# Reading a nanobody interface with a HAD family phosphatase

The target is a HAD family phosphatase from Micromonosporaceae, possibly one domain of a longer protein. The nanobody's site is a largely helical patch with an adjoining loop, offering both nonpolar side chains and hydrogen-bonding groups.

Target sequence: MTVLAFDLGGVLFTDGTAEFAAHLHDDHGVDLAQARHLLTGPLGSAYRRGELTRDAFWHAFRQALGLSVPADELAARWIDGYRLDSGTRDLIRQLSRHHGVYYLSDNVAERVDAVERRHRFLGLFTGGVFSHEAGVRKPDPRIYQVLLDRTGVEARHVVYIDDKDWALVPAAALGMTTILFRGSGHLRRELVRLGLLPGDQ

Starting nanobody (VHH): QVQLQESGGGLVQAGGSLRLSCAASGSISRILVTGWYRQAPGKQREFVAISSGEDADYAGSVKGRFTISRDNAKNTVYLQMNSLEPEDTAVYYCNVITRRGAYWGQGTQVTVSA

Predicted structure:
């Protein structure tokens, strides 16, 4: 029995991180590379692993960049970039009729809570793994093993979809089938090729 | 309550090396993220190096020359600075981040002469 596992940012949703960094640069004069580094490097990693409270993260972030903007405003702007891809949602809904569907996502609790309130997206899935709950993130092989344990199937029965080629590497090494996400149209064609959706869809 | 004390700065000729230390004292919980920043006269504070347990990253201008490390038993963070250039002249600040707090040192001067 085949199950499917999906990244969220860049797949079901837009990622929003590059847009947020650009906002900080354009509106607050922050060096773009420095903003991106804090969001995606060791500080942002610790936050996505659930190691830092929201307050510790935003305090460190604001201090490193010399920002006086309130944390709630910064968080809201980052979260607003996380916009639903309805084409991918519709494919997930269609797949869920005959397959277990799971998420595997690097995220932070604050964004997940806000996006769930906005979109009720968790109901699309059988289950899933968030980095902030698991304490590890992609591409650490351990988070892929947590996913496998949660699905209850062997890796050869998992199809993993992610928009980042580096995130596919540990999945493939464990024996999962991988798809590099290039939009919902491309994803549909790949799913048809694998026999997971009908060819007339 | 938590205090960070940087040391190891000073005057060095171009091409030389320095090792900065940053010792955390007081009641500090587990250190999760560490960093070094610097500020030259008339410039904004800029990122130098940052690490969390598995990862380290560096500003492009120091990559390959500087190495961040730490000793968890001593609650001490280090910056090894090799092949120093006059453009590295600045006050260097360490940063230590725990689950619920972020702390900064008062800085140590590094001066690199031609």
């Amino acid at each position: 029995m085949t199950v499917l596992a999906f990244d969220l940012g860049g797949v079901l949703f837009t990622d929003g991180t590059a847009e947020f960094a650009a906002h900080l640069h354009d509106d607050h004069g922050v060096d773009l590379a420095q903003a991106r580094h804090l969001l995606t490097g060791p500080l942002g990693s610790a936050y996505r692993r659930g190691e830092l409270t929201r307050d510790a993260f935003w305090h460190a972030f604001r201090q490193a960049l010399g920002l006086s903007v309130p944390a709630d405003e910064l968080a809201a702007r980052w979260i607003d970039g996380y916009r639903l891809d309805s084409g991918t949602r519709d494919l997930i809904r269609q797949l869920s009729r005959h397959h277990g569907v799971y998420y595997l996502s690097d995220n932070v609790a604050e964004r997940v809570d806000a996006v769930e309130r906005r979109h009720r997206f968790l109901g699309l899935f059988t289950g899933g793994v968030f980095s902030h709950e698991a304490g590890v993130r992609k591409p650490d092989p351990r988070i892929y093993q947590v996913l496998l344990d949660r699905t209850g199937v062997e890796a050869r029965h998992v199809v993993y979809i992610d928009d980042k080629d580096w995130a596919l590497v540990p999945a493939a090494a464990l024996g999962m089938t991988t798809i590099l996400f290039r939009g919902s149209g491309h994803l549909r064609r790949e799913l048809v090729r694998l026999g997971l959706l009908p060819g007339d869809q | 309550q938590v205090q960070l004390q940087e040391s190891g700065g000073g005057l060095v000729q171009a091409g030389g090396s320095l090792r900065l230390s940053c010792a955390a004292s007081g009641s500090i919980s587990r250190i999760l993220v560490t960093g070094w920043y610097r500020q030259a006269p008339g410039k904004q504070r800029e990122f130098v190096a940052i690490s969390s347990g598995e990862d380290a990253d560096y500003a492009g201008s120091v990559k390959g020359r500087f190495t961040i490390s730490r000793d968890n038993a001593k609650n001490t963070v280090y910056l090894q600075m090799n092949s120093l250039e006059p453009e590295d002249t600045a006050v260097y600040y360490c940063n230590v981040i725990t689950r619920r707090g972020a702390y900064w040192g008062q800085g140590t001067q590094v001066t690199v002469s031609a």

Residues are numbered sequentially along each chain, with no antibody numbering scheme. Every structure here, and every gain, loss or tie, is a computational estimate rather than a measurement.

The site runs from target Q34 and H37, past P42 and L43, through the G50–T53 loop and along the A56–A64 helix. All substitutions are in the nanobody, and each mutant is compared with the parent sequence, the best design up to that point.

## What do L32I and R100D do together?

With L32I and R100D, predicted affinity increases greatly. In CDR1, I32 rests against target E51 and L52 just as the leucine does. In CDR3, position 100 only grazes target T53 and A56 with either side chain.

These unchanged contacts don't explain the gain. Isoleucine's branching or the charge reversal could matter, but neither substitution can take the credit alone. Both are carried forward in the new parent sequence.

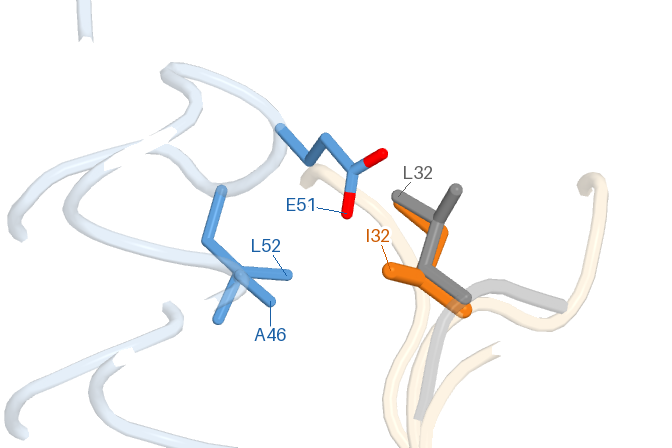
L32I near target A46, E51 and L52, with the old side chain in gray, the new one in orange and target residues in blue. Only one of the repeated predictions is pictured each time, with dashes for its possible hydrogen bonds; the text goes by what most predictions agree on, which may be fewer bonds.

## How does S52W fare in CDR2?

S52W ranks far lower. The parent's serine lies against target P42 and hydrogen-bonds to R49, whereas the mutant cannot be placed reliably on the target. Tryptophan removes the hydroxyl and adds a large ring system, probably more than this spot can hold.

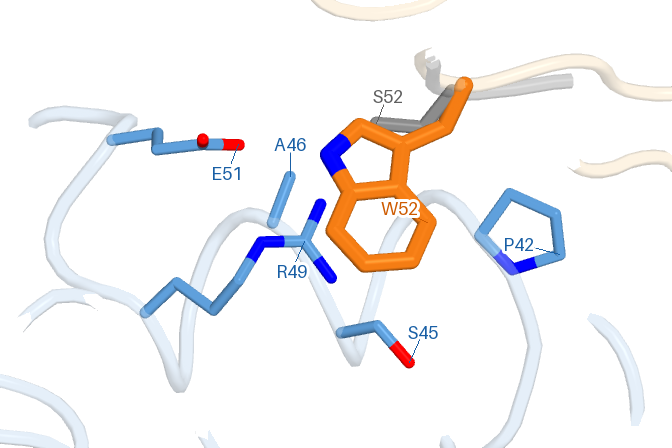
S52W laid onto the parent's pose, near target P42, A46 and R49.

## What happens with R99F in CDR3?

The predicted effect of R99F is strongly negative. The arginine side chain hydrogen-bonds to the backbone of target G50 and E51, while its own main chain bonds with target T53. Phenylalanine keeps the T53 bonds and lies along E51, L52 and T53, but its ring has no donor for the loop's carbonyls. The added packing appears to be poor compensation.

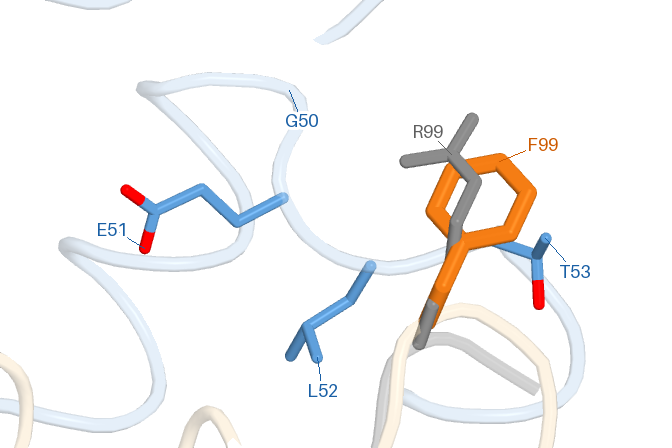
R99F beside target G50, E51, L52 and T53.

## What comes of pairing I50V with S51H?

Together, I50V and S51H are predicted to be highly damaging. In CDR2, the shorter V50 still meets target P42. S51 only brushes that proline, and H51 makes no consistent contact with the target. Valine may fill the space less well, or histidine may disturb the shape of CDR2, but this mutant cannot separate the two.

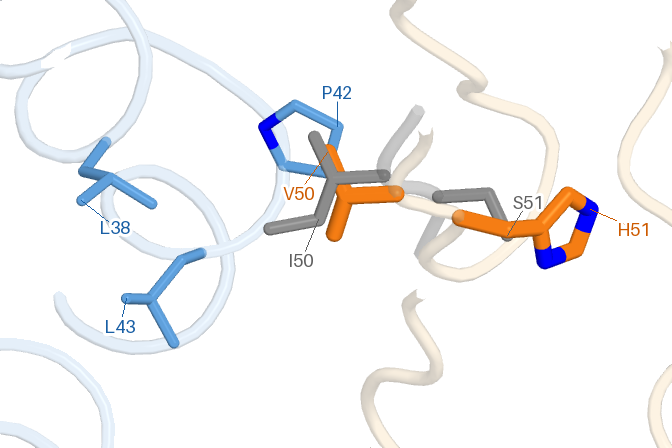
I50V and S51H with target L38, P42 and L43.

## And S51P on its own?

S51P is far inferior by the score. Position 51 remains in marginal contact with target P42, but its neighbours lose their hold. Nanobody S52 gives up both P42 and its hydrogen bond to R49, and nanobody D57 loses its hydrogen bond to target H37.

Proline restricts the backbone and lacks an amide hydrogen, so it plausibly reshapes CDR2. A residue that hardly meets the target may still position those that do.

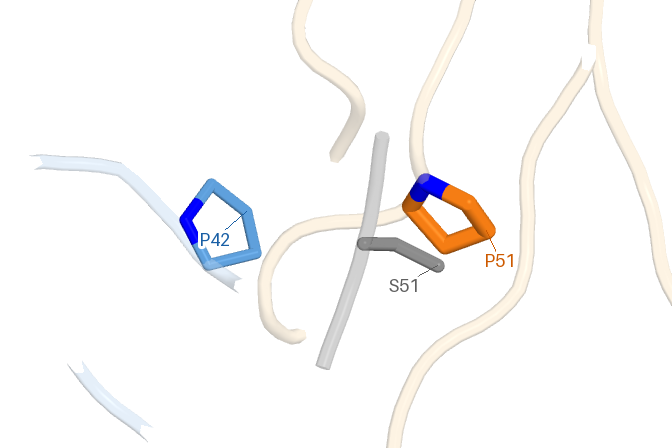
S51P near target P42.

## What does A102S change?

A102S is predicted to be tolerated, ranking about level with the parent. Both alanine and serine sit against target A60 at this CDR3 position. The side chain stays small, and the extra hydroxyl seems to bring neither a useful bond nor a clash. The parent keeps its alanine.

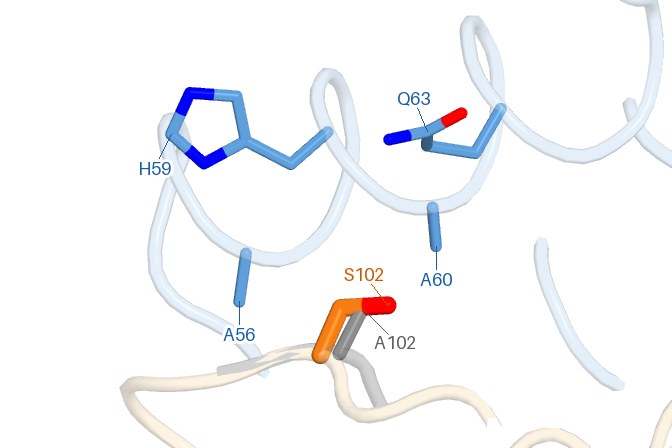
A102S facing target A56, H59, A60 and Q63.

## How does R99L compare with the parent?

Predicted affinity decreases sharply with R99L, and the model finds no dependable arrangement for the complex. Leucine is shorter than arginine and wholly nonpolar, so its side chain cannot hydrogen-bond to the backbone of target G50 and E51. That loss is a likely cause, though there are no trustworthy new contacts to inspect.

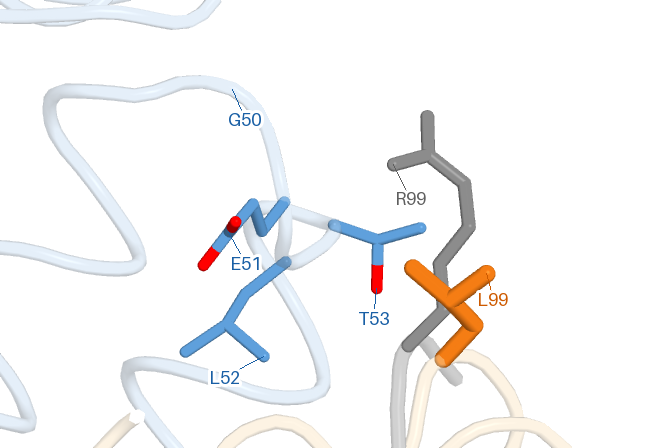
R99L laid onto the parent's pose, beside target G50, E51, L52 and T53.

## What about I32K with A56Y?

I32K with A56Y leaves predicted affinity essentially unchanged. K32 keeps the contact with target L52 but loses E51, and no salt bridge appears despite the opposite charges. In CDR2, Y56 skims target P42 much as alanine does.

Elsewhere, nanobody V33 gains a contact with target L52, and nanobody D55 settles against P42. These small shifts may offset the loss. Neither substitution is kept.

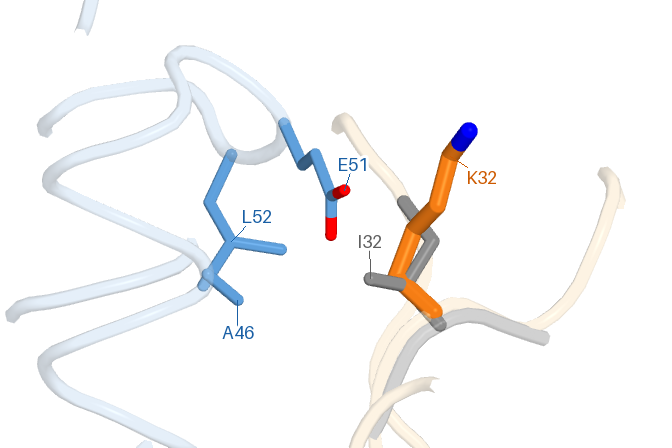
I32K near target A46, E51 and L52.

## Where does R99K rank?

R99K ranks lower, though the drop is smaller than with phenylalanine or leucine. Lysine keeps the main-chain bonds to target T53 and rests against that residue, but the bonds to G50 and E51 disappear. Positive charge may help, yet a single amino group apparently cannot replace arginine's broad, flat array of donors.

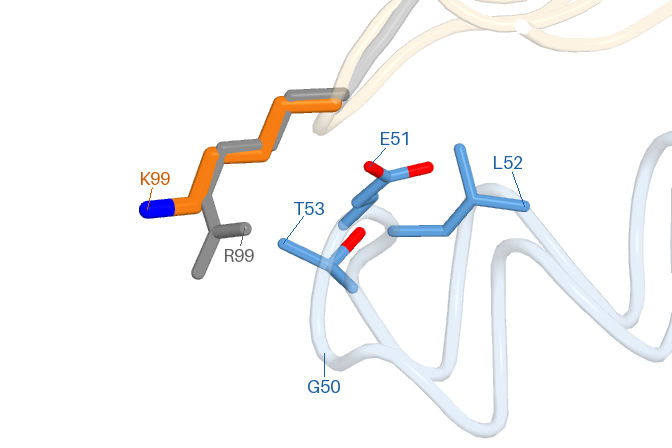
R99K alongside target G50, E51, L52 and T53.

## What is the effect of R99Y?

R99Y is predicted to be very damaging. Like phenylalanine, tyrosine stretches across target E51, L52 and T53 and preserves the main-chain bonds to T53. Its hydroxyl could donate a hydrogen bond, but it makes none to G50 or E51. This suggests that the donor's reach and geometry matter.

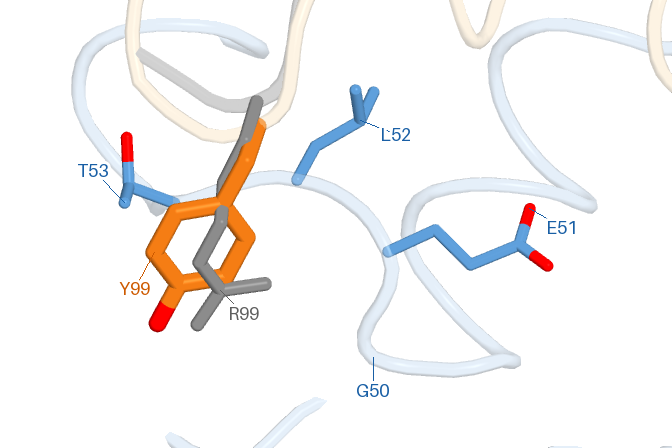
R99Y beside target G50, E51, L52 and T53.

## How do V33T and A102D combine?

The V33T and A102D mutant ranks far below the parent. In CDR1, V33 makes a hydrophobic contact with target L43, which the similarly sized but polar threonine exchanges for glancing contacts with P42 and A46. D102 stays against target A60 and adds packing and a hydrogen bond with H59.

A new hydrogen bond does not guarantee a better design. The cost could come from losing L43, from placing a carboxylate beside the nonpolar A60, or from both.

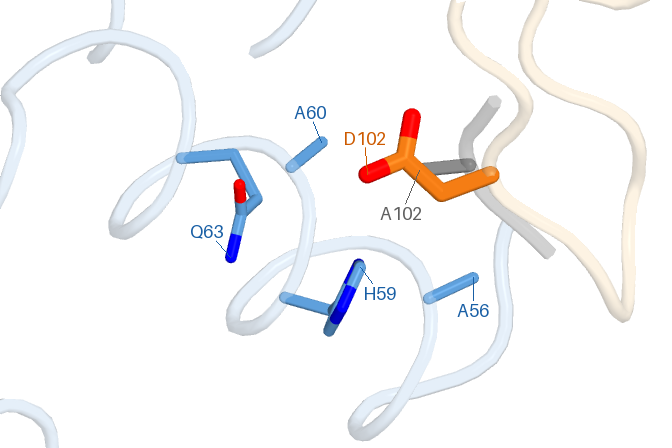
A102D facing target A56, H59, A60 and Q63.

## What happens when R99L is joined by D100L?

R99L with D100L has a large negative predicted effect. The parent's R99 bonds to the target loop and D100 lightly contacts T53 and A56, but the double mutant has no reliable placement. R99L alone behaves the same way, so this says little about D100L, except that it offers no rescue.

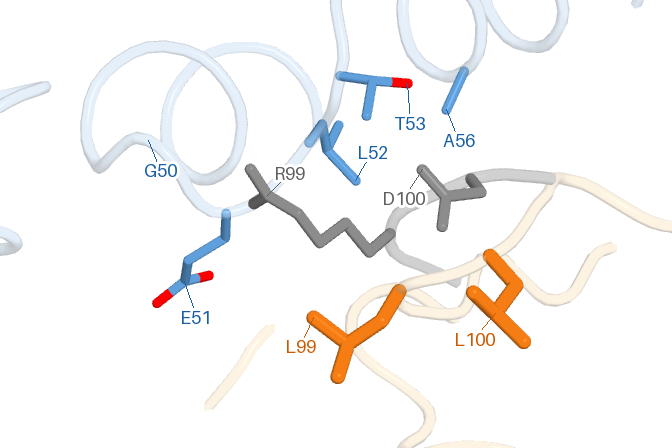
R99L and D100L with target G50, E51, L52, T53 and A56.

## What do I97D and D100E bring to CDR3?

With I97D and D100E, predicted affinity decreases steeply. I97 nestles against target L52 and A60, whereas aspartate only brushes these and L43. E100 retains a faint contact with target A56 and loses the one with T53.

Putting a charge among nonpolar side chains is the likelier problem, since it must shed water without gaining a partner. The paired design leaves that unproven.

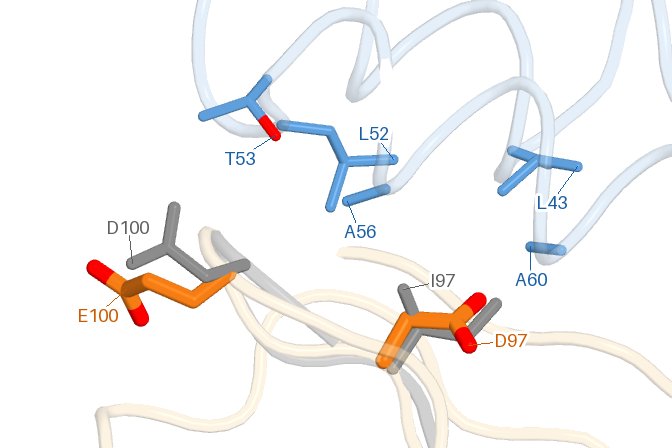
I97D and D100E among target L43, L52, T53, A56 and A60.

## How does V33W fare alongside G101I?

V33W with G101I is much inferior by the score, and its position on the target is uncertain. In the parent, V33 meets target L43, while G101 in CDR3 just grazes target A56. Both substitutions add bulk, and replacing glycine also restricts the backbone. Either could upset the fit.

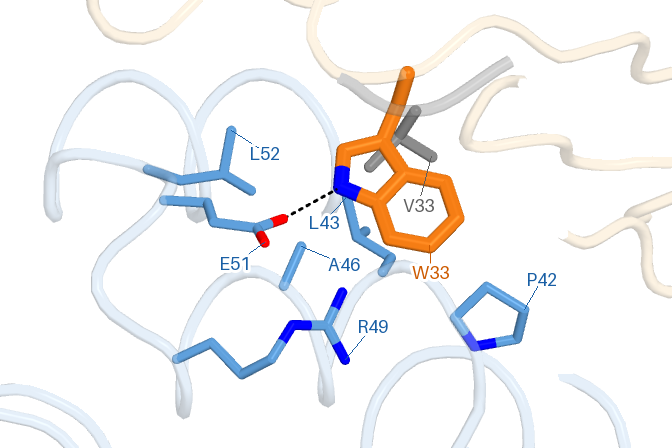
V33W near target P42, L43, A46 and L52.

## What does D55Y do in CDR2?

D55Y ranks much lower. The aspartate sits at the fringe of the interface, lightly touching target P42 and R49, and tyrosine keeps only the P42 contact. So small a change in contacts hardly explains the drop. One possibility is a lost attraction between the carboxylate and R49, although the parent shows no direct bond between them.

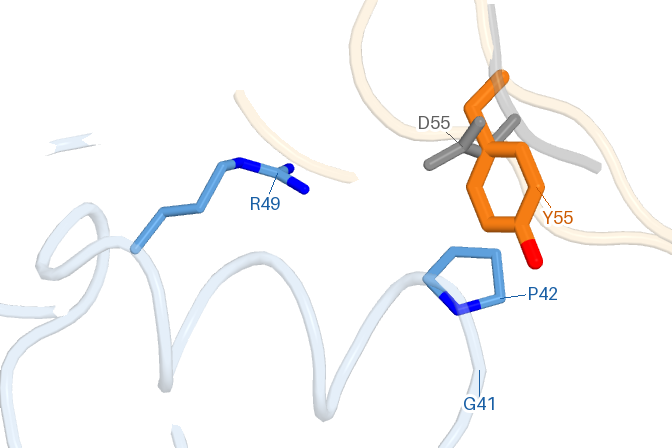
D55Y near target G41, P42 and R49.

## What is the effect of I97V?

I97V is predicted to be advantageous, and it becomes the new parent sequence. Valine keeps isoleucine's contacts with target L52 and A60, so the contacts alone don't account for the gain. It is still branched and hydrophobic, and being one carbon smaller may let it sit more comfortably against these side chains.

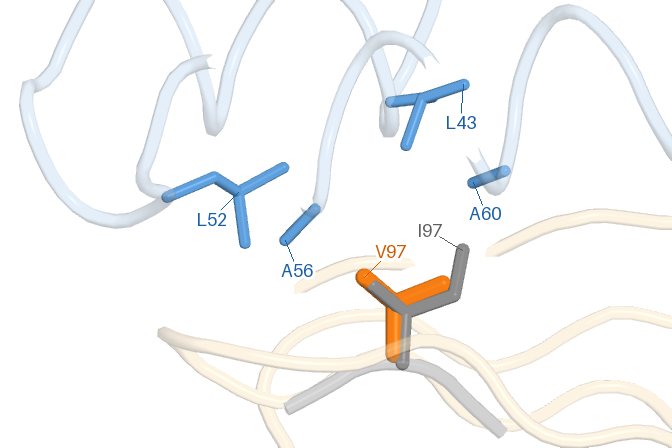
I97V among target L43, L52, A56 and A60.

## The resulting design

The best design overall carries L32I, I97V and R100D. It ranks far higher than the starting nanobody, and its interface is predicted with confidence.

Final sequence: QVQLQESGGGLVQAGGSLRLSCAASGSISRIIVTGWYRQAPGKQREFVAISSGEDADYAGSVKGRFTISRDNAKNTVYLQMNSLEPEDTAVYYCNVVTRDGAYWGQGTQVTVSA

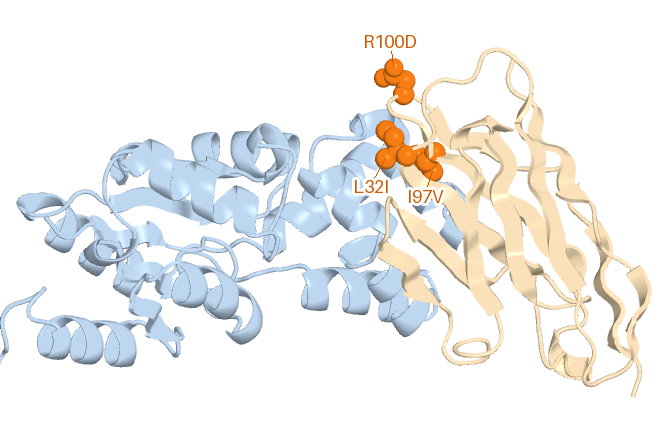
The final complex, with the target in pale blue, the nanobody in pale orange and the side chains that differ from the start as orange spheres.

## What this target wants from a binder

At the target's G50–T53 loop, the predictions favor arginine at nanobody position 99. Its side chain bonds to the backbone of G50 and E51, and lysine, leucine, phenylalanine and tyrosine all rank lower.

Around target L43, L52 and A60, they favor modest hydrophobic side chains, with V97 ahead of isoleucine and V33 retained. I32 and D100 are favored as a pair, while position 102 accepts alanine or serine.

Near target H37, P42 and R49, they favor the original CDR2: I50 for packing, a small S52 and an acidic D57 for hydrogen bonds, and S51 and D55 in support. The framework also contributes in the model, with F47 against target Q34 and H37, Y37 against A64, and W104 against Q63 and A64, though none of these is varied.

The predictions argue against replacing R99, and against proline at 51, tryptophan at 52 or tyrosine at 55. On the weaker evidence of paired substitutions, they also discourage a polar or bulky residue at 33, aspartate at 97 or 102, and bulk at 101.